A minibinder against an IclR-family regulator

A phenylalanine on a loop is the most distinctive residue of this site, which also spans strands and helices of an IclR-family transcriptional regulator from Actinomycetes. All the structures were computed, as was each verdict on whether a change helped, hurt or preserved binding; nothing was measured.

Target: MHLAAFEGRDVVYIDKFESRHPVRMYSRIGLTASLHSAAVAKVLLADLPTERREAIATSIDYVKATENTIMSPRALLAELSTVRQQGWAQDNCEHEPLVHRIAVPIRDASGAVVAAASTSVPTMLLDAAGLLDLLPGLATTAEAISRELGYLPKGTAP

Starting binder: SRRKMKLKFVLEDKNGEKKKFVLELPDDFVELGAEVEVAVRKDGVRIVKAALYYDDDDFDFDF

Backbone model:
């Protein structure tokens, strides 16, 4: 119950939408959002103030899910620094073997990240380069949503 | 030519206002066995409802 340790602060609600099943009209918390391995969690954590991000990183139970799972606060904070710099996150088979993901932020008028969206694909069906080819479309959609929430990134103003 | 699959969803913002959004999916989303996850902060926006649809099928916009 890693999310229970953060209840009342930055609780992450995750809805998952699978291509093989009709999407139902639900909003629910996903089964788990592993804070150290899920791409959407990395996007949300990366936007936290430094003290909160560091406190969460040191409080996580670093469960090894794969050989690629991030296993220390130092490694996670370095990953989150990369996420802040590049503006998107990756889960390179860190949460599940043979599944990789990319995630992008959704921001409101304050510029704060209020949501994250990700796409995941089995590695057998799409390699790392192919996954990265999905990033522009995902990012463009997330930027359109952010504008509807009042976000005005620099470089989009006339 | 190719049908594109999209995820339509409704977000409720901090003021209780609901807005419809469309997440554009990969061209081969179904064939890839892909999944989309959307995560929100507790005190931010929330997802009210969502559906997958093909972009040439507009009768399903009121899901």
């Amino acid at each position: 119950m890693h999310l229970a340790a953060f209840e009342g602060r930055d609780v992450v609600y995750i809805d998952k939408f699978e291509s093989r099943h009709p999407v139902r009209m639900y909003s629910r918390i996903g089964l788990t959002a592993s804070l150290h391995s899920a791409a959407v969690a990395k996007v949300l954590l990366a936007d936290l103030p430094t003290e909160r991000r560091e406190a969460i990183a040191t409080s996580i139970d670093y469960v090894k899910a794969t050989e690629n799972t991030i296993m220390s606060p130092r490694a996670l904070l370095a990953e989150l620094s990369t996420v802040r710099q590049q503006g998107w996150a990756q889960d390179n088979c860190e949460h599940e073997p043979l599944v990789h993901r990319i995630a992008v932020p959704i921001r409101d008028a304050s510029g704060a990240v209020v949501a994250a969206a990700s796409t995941s694909v089995p590695t057998m069906l799409l390699d790392a380069a192919g996954l990265l080819d999905l990033l522009p479309g995902l990012a463009t959609t997330a930027e359109a949503i952010s504008r509807e929430l009042g976000y005005l990134p620099k470089g989009t103003a006339p | 030519s190719r049908r594109k699959m999209k995820l339509k969803f409704v977000l409720e913002d901090k003021n209780g206002e609901k807005k419809k959004f469309v997440l554009e999916l990969p061209d081969d989303f179904v064939e890839l066995g892909a999944e989309v996850e959307v995560a929100v902060r507790k005190d931010g926006v929330r997802i009210v409802k969502a559906a997958l649809y093909y972009d040439d099928d507009d009768f399903d916009f009121d899901f």

That phenylalanine is Phe17. Changes always refer to the binder, and named residues are the target's unless assigned to the binder. Each mutant was made from, and compared with, the best design so far.

1. V30T/A39G/K42V changed a loop valine that grazed Ser19, a third-strand alanine against Ile14 and Val40, and a loop lysine against Val11 and Tyr13. The calculation disfavored this mutant, and no reliable pose emerged. Glycine may have loosened the strand's pairing with Ala116.

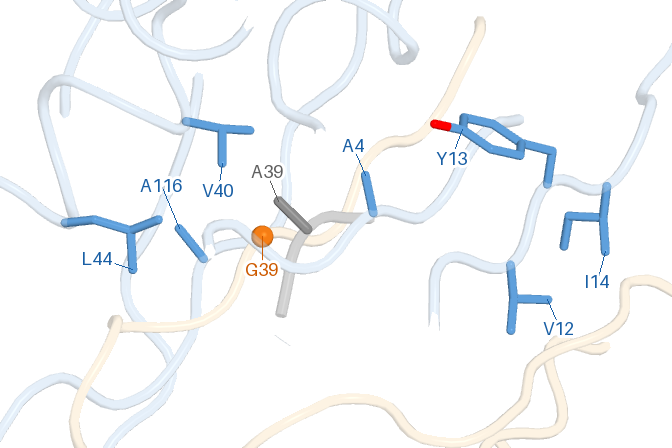
A39G near target Ile14, Val40 and Ala116, with the old side chain gray, the new one orange and target residues blue. Throughout, dashed lines are the polar contacts of just the one model drawn; the description keeps to bonds found in a majority of the models.

2. A34E/E37D/V45I altered a loop alanine hydrogen-bonded to Ser19, a third-strand glutamate salt-bridged to Lys16, and a loop valine touching Val114 and Leu149. These changes were expected to hurt. The binder could not be placed with confidence; perhaps the shorter aspartate reached its partner poorly.

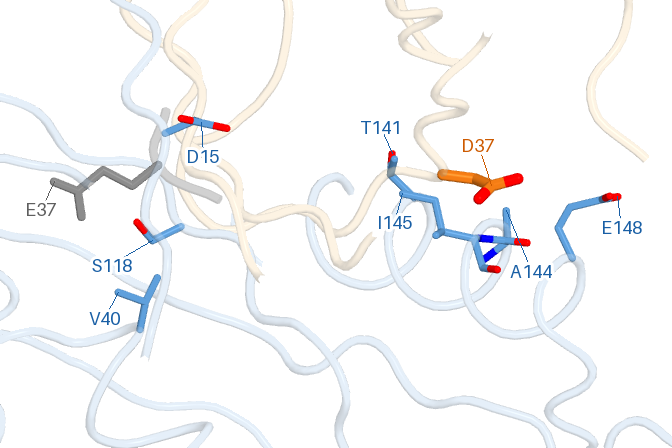
E37D laid onto the earlier pose, near target Asp15 and Ser118.

3. L23H/V38L/V40L replaced a second-strand leucine lying on Leu138 and Thr141, and two third-strand valines whose backbones paired with Asp15 and Tyr13. By the model, the mutant was less likely to bind. Its pose was uncertain, though a polar histidine seems ill suited to that largely nonpolar helix face.

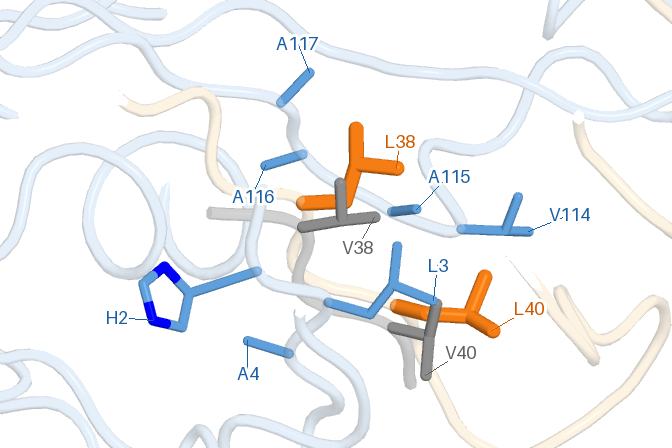
V38L and V40L near target Ala115, Ala116 and Ala117.

4. L23R/L32I/I47K changed the same leucine, a loop leucine against Val121, Leu125 and Leu126, and a fourth-strand isoleucine against Asp15. The set was disfavored by the calculation and gave no dependable pose. Burying a charge beside Leu138 was one plausible cost.

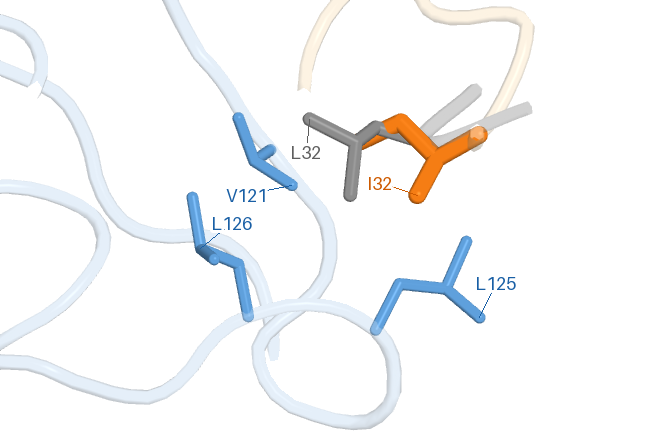
L32I laid onto the earlier pose, near target Val121, Leu125 and Leu126.

5. A34P/V40A/A50S involved the alanine bonded to Ser19, the valine against Tyr13 and Ala115, and a fourth-strand alanine on Phe17. The combination was expected to hurt, and its placement was unresolved. Proline cannot donate a backbone hydrogen bond, which may have mattered at Ser19.

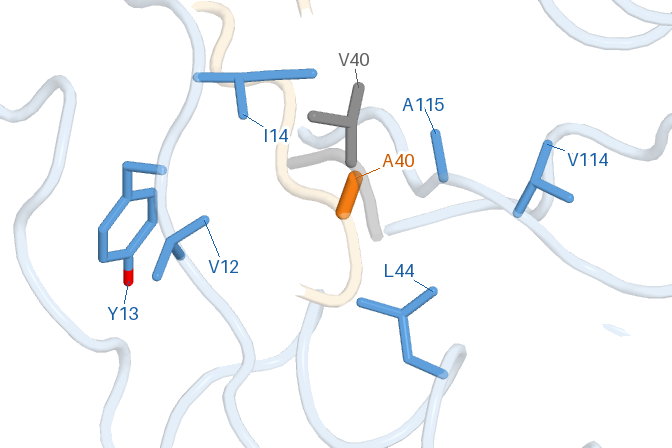
V40A near target Tyr13, Val114 and Ala115.

6. L32M/V38F changed the loop leucine beside Val121 and the valine whose only contact was backbone pairing with Asp15. This mutant was far more likely to bind, by the model, and became the best design so far. The methionine kept Val121 and Leu125. The phenylalanine reached Ile106, Ala117 and Met1, and its backbone now paired with His2 and Ala4. Elsewhere, binder Phe9 and Phe21 gained Thr141 and Ala144, respectively, while the bonds to Ser19 disappeared. The ring probably filled nonpolar space that valine left empty, although neither change was tested alone.

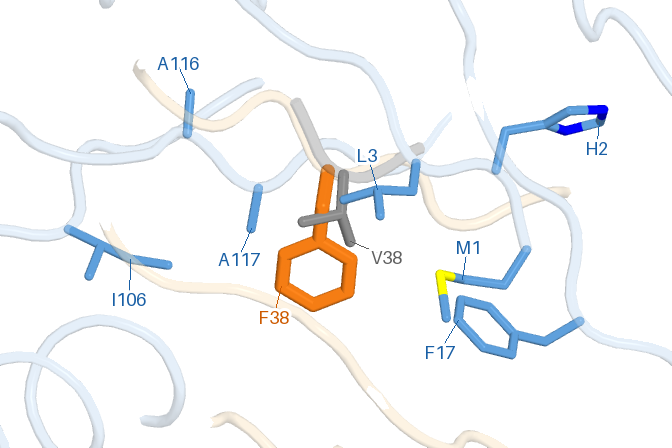
V38F near target Met1, Ile106 and Ala117.

7. F9Y/R41E altered a first-strand ring on Thr141 and Ile145, and a loop arginine that touched Phe6 and Val114 and bonded to the backbones of Leu44 and Val113. The calculation strongly disfavored the pair, finding no trustworthy pose. Glutamate cannot donate hydrogen bonds to carbonyls as arginine does, and the tyrosine hydroxyl may have lacked a partner.

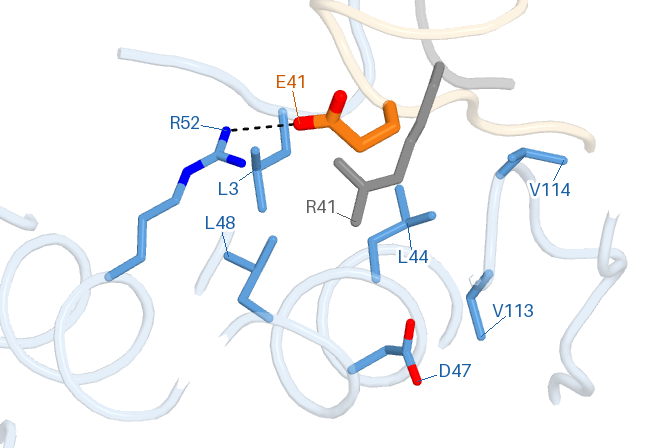
R41E near target Leu44, Asp47 and Val113.

8. F21I/E35Q/F38L replaced a second-strand ring on Ala144, Ile145 and Glu148, a third-strand glutamate paired with the Ser120 backbone, and the ring by Ile106. The mutant was expected to hurt badly. In a different pose, the isoleucine kept only Glu148 and the leucine only Ala117, while the glutamine added a bond involving the backbone at Thr119. The smaller side chains apparently covered too little surface.

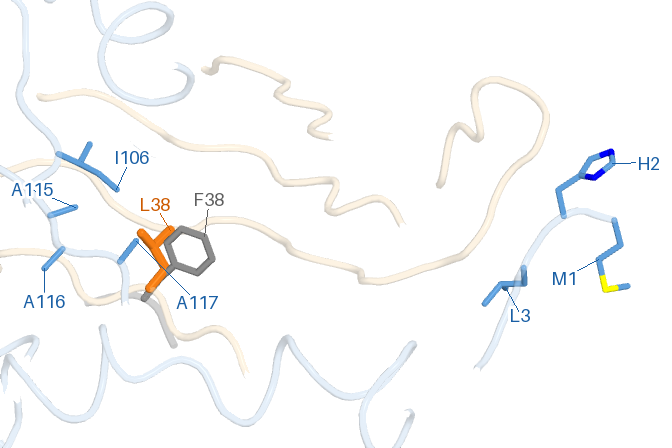
F38L near target Ile106 and Ala117.

9. L23M/F38H changed the leucine on Leu138 and Thr141 and the ring against Met1, Ile106 and Ala117. By the model, binding became much less likely, with no convincing pose. Histidine is flat too, but was probably too polar for those neighbors.

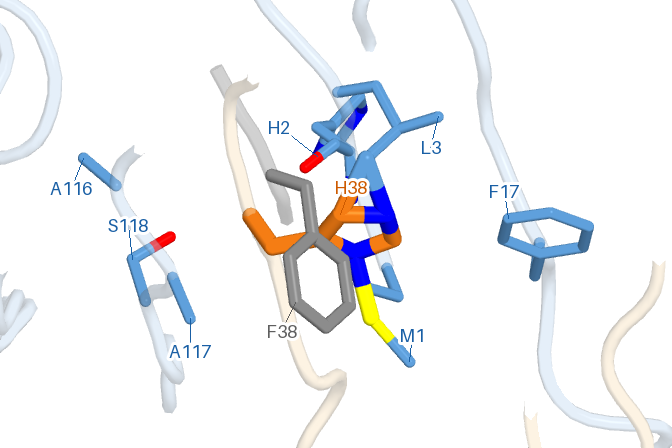
F38H near target Met1, Ala116 and Ala117.

10. F9A/E37D/A50S substituted the ring on Ile145, the glutamate now salt-bridged to Arg101, and the alanine on Phe17. These changes were heavily disfavored by the calculation, and the pose was indeterminate. Trimming the ring presumably left a gap over the helix, and aspartate may again have been too short.

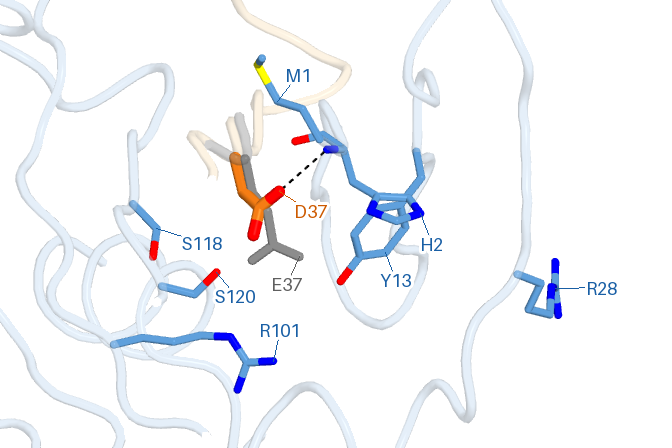
E37D near target Tyr13, Arg101 and Ser118.

11. F21A/F38Y/F61Y changed the rings on Ala144 and Ile106, plus a loop phenylalanine with no steady target contact. The mutant was expected to hurt considerably and could not be reliably positioned. Either lost helix coverage or a buried hydroxyl could account for that.

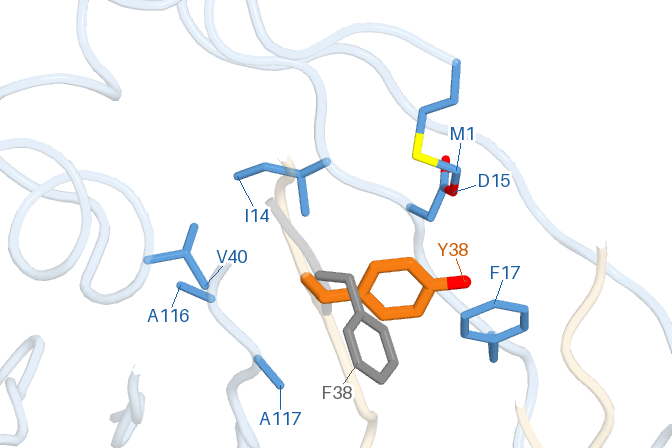
F38Y near target Ile14, Asp15 and Ala117.

12. A34G/V40S/L52P altered the alanine now against Val121, the valine now against Leu3 and Ala115, and a fourth-strand leucine on Ser19. The calculation favored this mutant, making it the best design so far. The pose shifted: the glycine only brushed Ser120 and Val121, the serine kept Ala115 and paired its backbone with Tyr13, and the proline met Phe17. Smaller side chains may have let the binder settle differently, but size alone is no explanation, since the mutant containing V40A had lost.

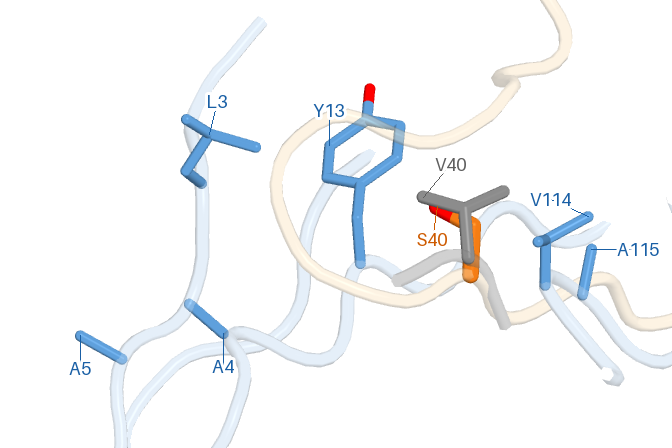
V40S near target Tyr13, Val114 and Ala115.

13. L23F/R41Q/R46K changed the leucine on Leu138 and Thr141, the arginine now salt-bridged to Asp10, and a fourth-strand arginine against Tyr13. The mutant was less likely to bind, by the model. The phenylalanine added Thr119, but the pose moved and binder Val22 lost its hydrogen bond to Thr141. The glutamine touched Leu44 and Val114 without the salt bridge, and the lysine merely skimmed Asp10. The lost polar contacts may have outweighed the extra packing.

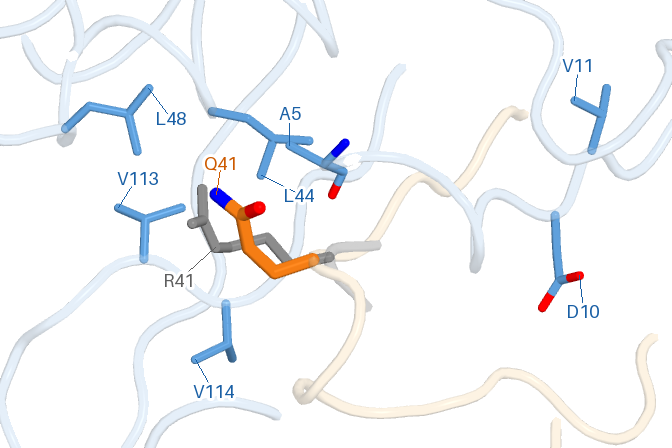
R41Q near target Asp10, Leu44 and Val114.

14. F9V/V22R/F38Y replaced the ring on Thr141 and Ile145, the second-strand valine bonded to Thr141, and the ring on Ile106, Ala115 and Ala117. This set was strongly disfavored by the calculation. The arginine preserved the bond, but the new valine scarcely reached Ile145, and the tyrosine traded Ile106 and Ala115 for Ile14 and Asp15. Two nonpolar anchors seem to have been weakened together.

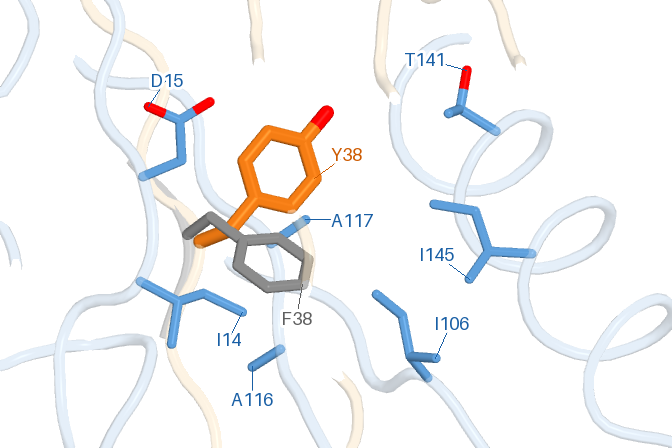
F38Y near target Ile14, Asp15, Ile106 and Ala117.

15. E17R/D43G/D57Q changed three acidic residues, one in the second strand and two in loops, none steadily touching the target. The changes were expected to help, and the mutant became the best design so far. The new residues made no steady contacts either, though binder Ser40 exchanged packing on Ala115 for a hydrogen bond to the Val114 backbone. Reduced negative charge or a freer turn might have contributed; the contacts do not settle it.

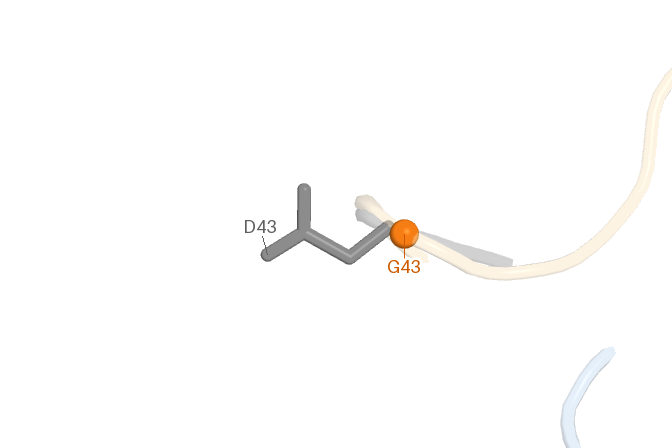
D43G, with no target residue close enough to draw.

16. L25Q/R46E altered a second-strand leucine that grazed Thr119 and the fourth-strand arginine, by now without a steady partner. The model rated this mutant less likely to bind. The glutamine brushed Thr119 and Leu134, and the glutamate found no partner. In a shifted pose, binder Glu37 gained bonds to Arg24 and Ser118, while binder Ser40 lost its bond to Val114. The contacts offer no clear explanation.

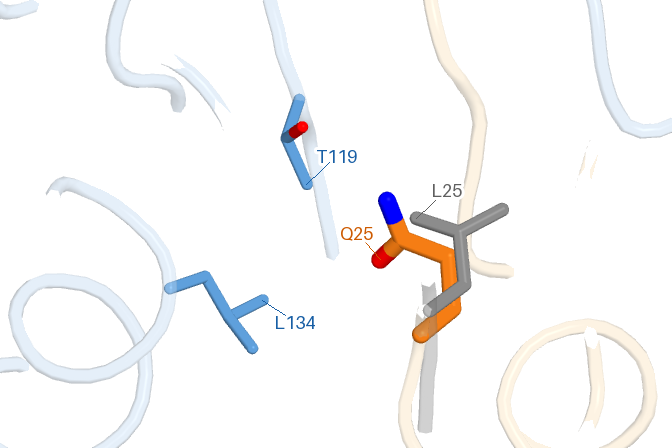
L25Q near target Thr119 and Leu134.

The best design overall was mutant 15, carrying L32M/V38F, A34G/V40S/L52P and E17R/D43G/D57Q. It had a confidently modelled interface and was predicted to be far more likely to bind than the start.

Final binder: SRRKMKLKFVLEDKNGRKKKFVLELPDDFVEMGGEVEFASRKGGVRIVKAAPYYDDQDFDFDF

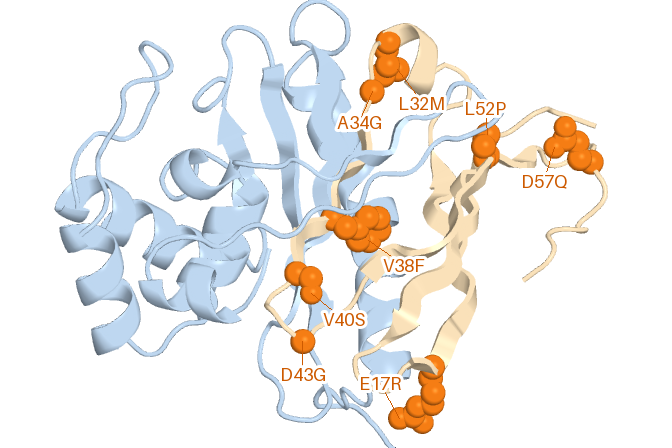
The final complex, with the target pale blue, the binder pale orange and side chains that differ from the start as orange spheres.

The predictions favor a binder strand, positions 35 to 41, paired backbone to backbone with the target from Ser120 to Val114. Along it they favor phenylalanine at 38 against Ile106 and Ala117, serine at 40 bonding to Val114, and arginine at 41 bonding to the Val113 backbone. Binder Phe9, Phe21 and Leu23 cover the helix face from Leu138 to Glu148, binder Met32 rests on Val121 and Leu126, and binder Ala50 sits on Phe17. Partners on the strand's other flank varied between models, ending with Val23, Arg24 and Met25, and deserve less trust.

The calculations argue against shrinking the rings at binder positions 9, 21 and 38 or making them more polar, and against replacing the binder's Leu23 or Arg41 or shortening its Glu37. Every change came with others, so these preferences remain inferences from combinations.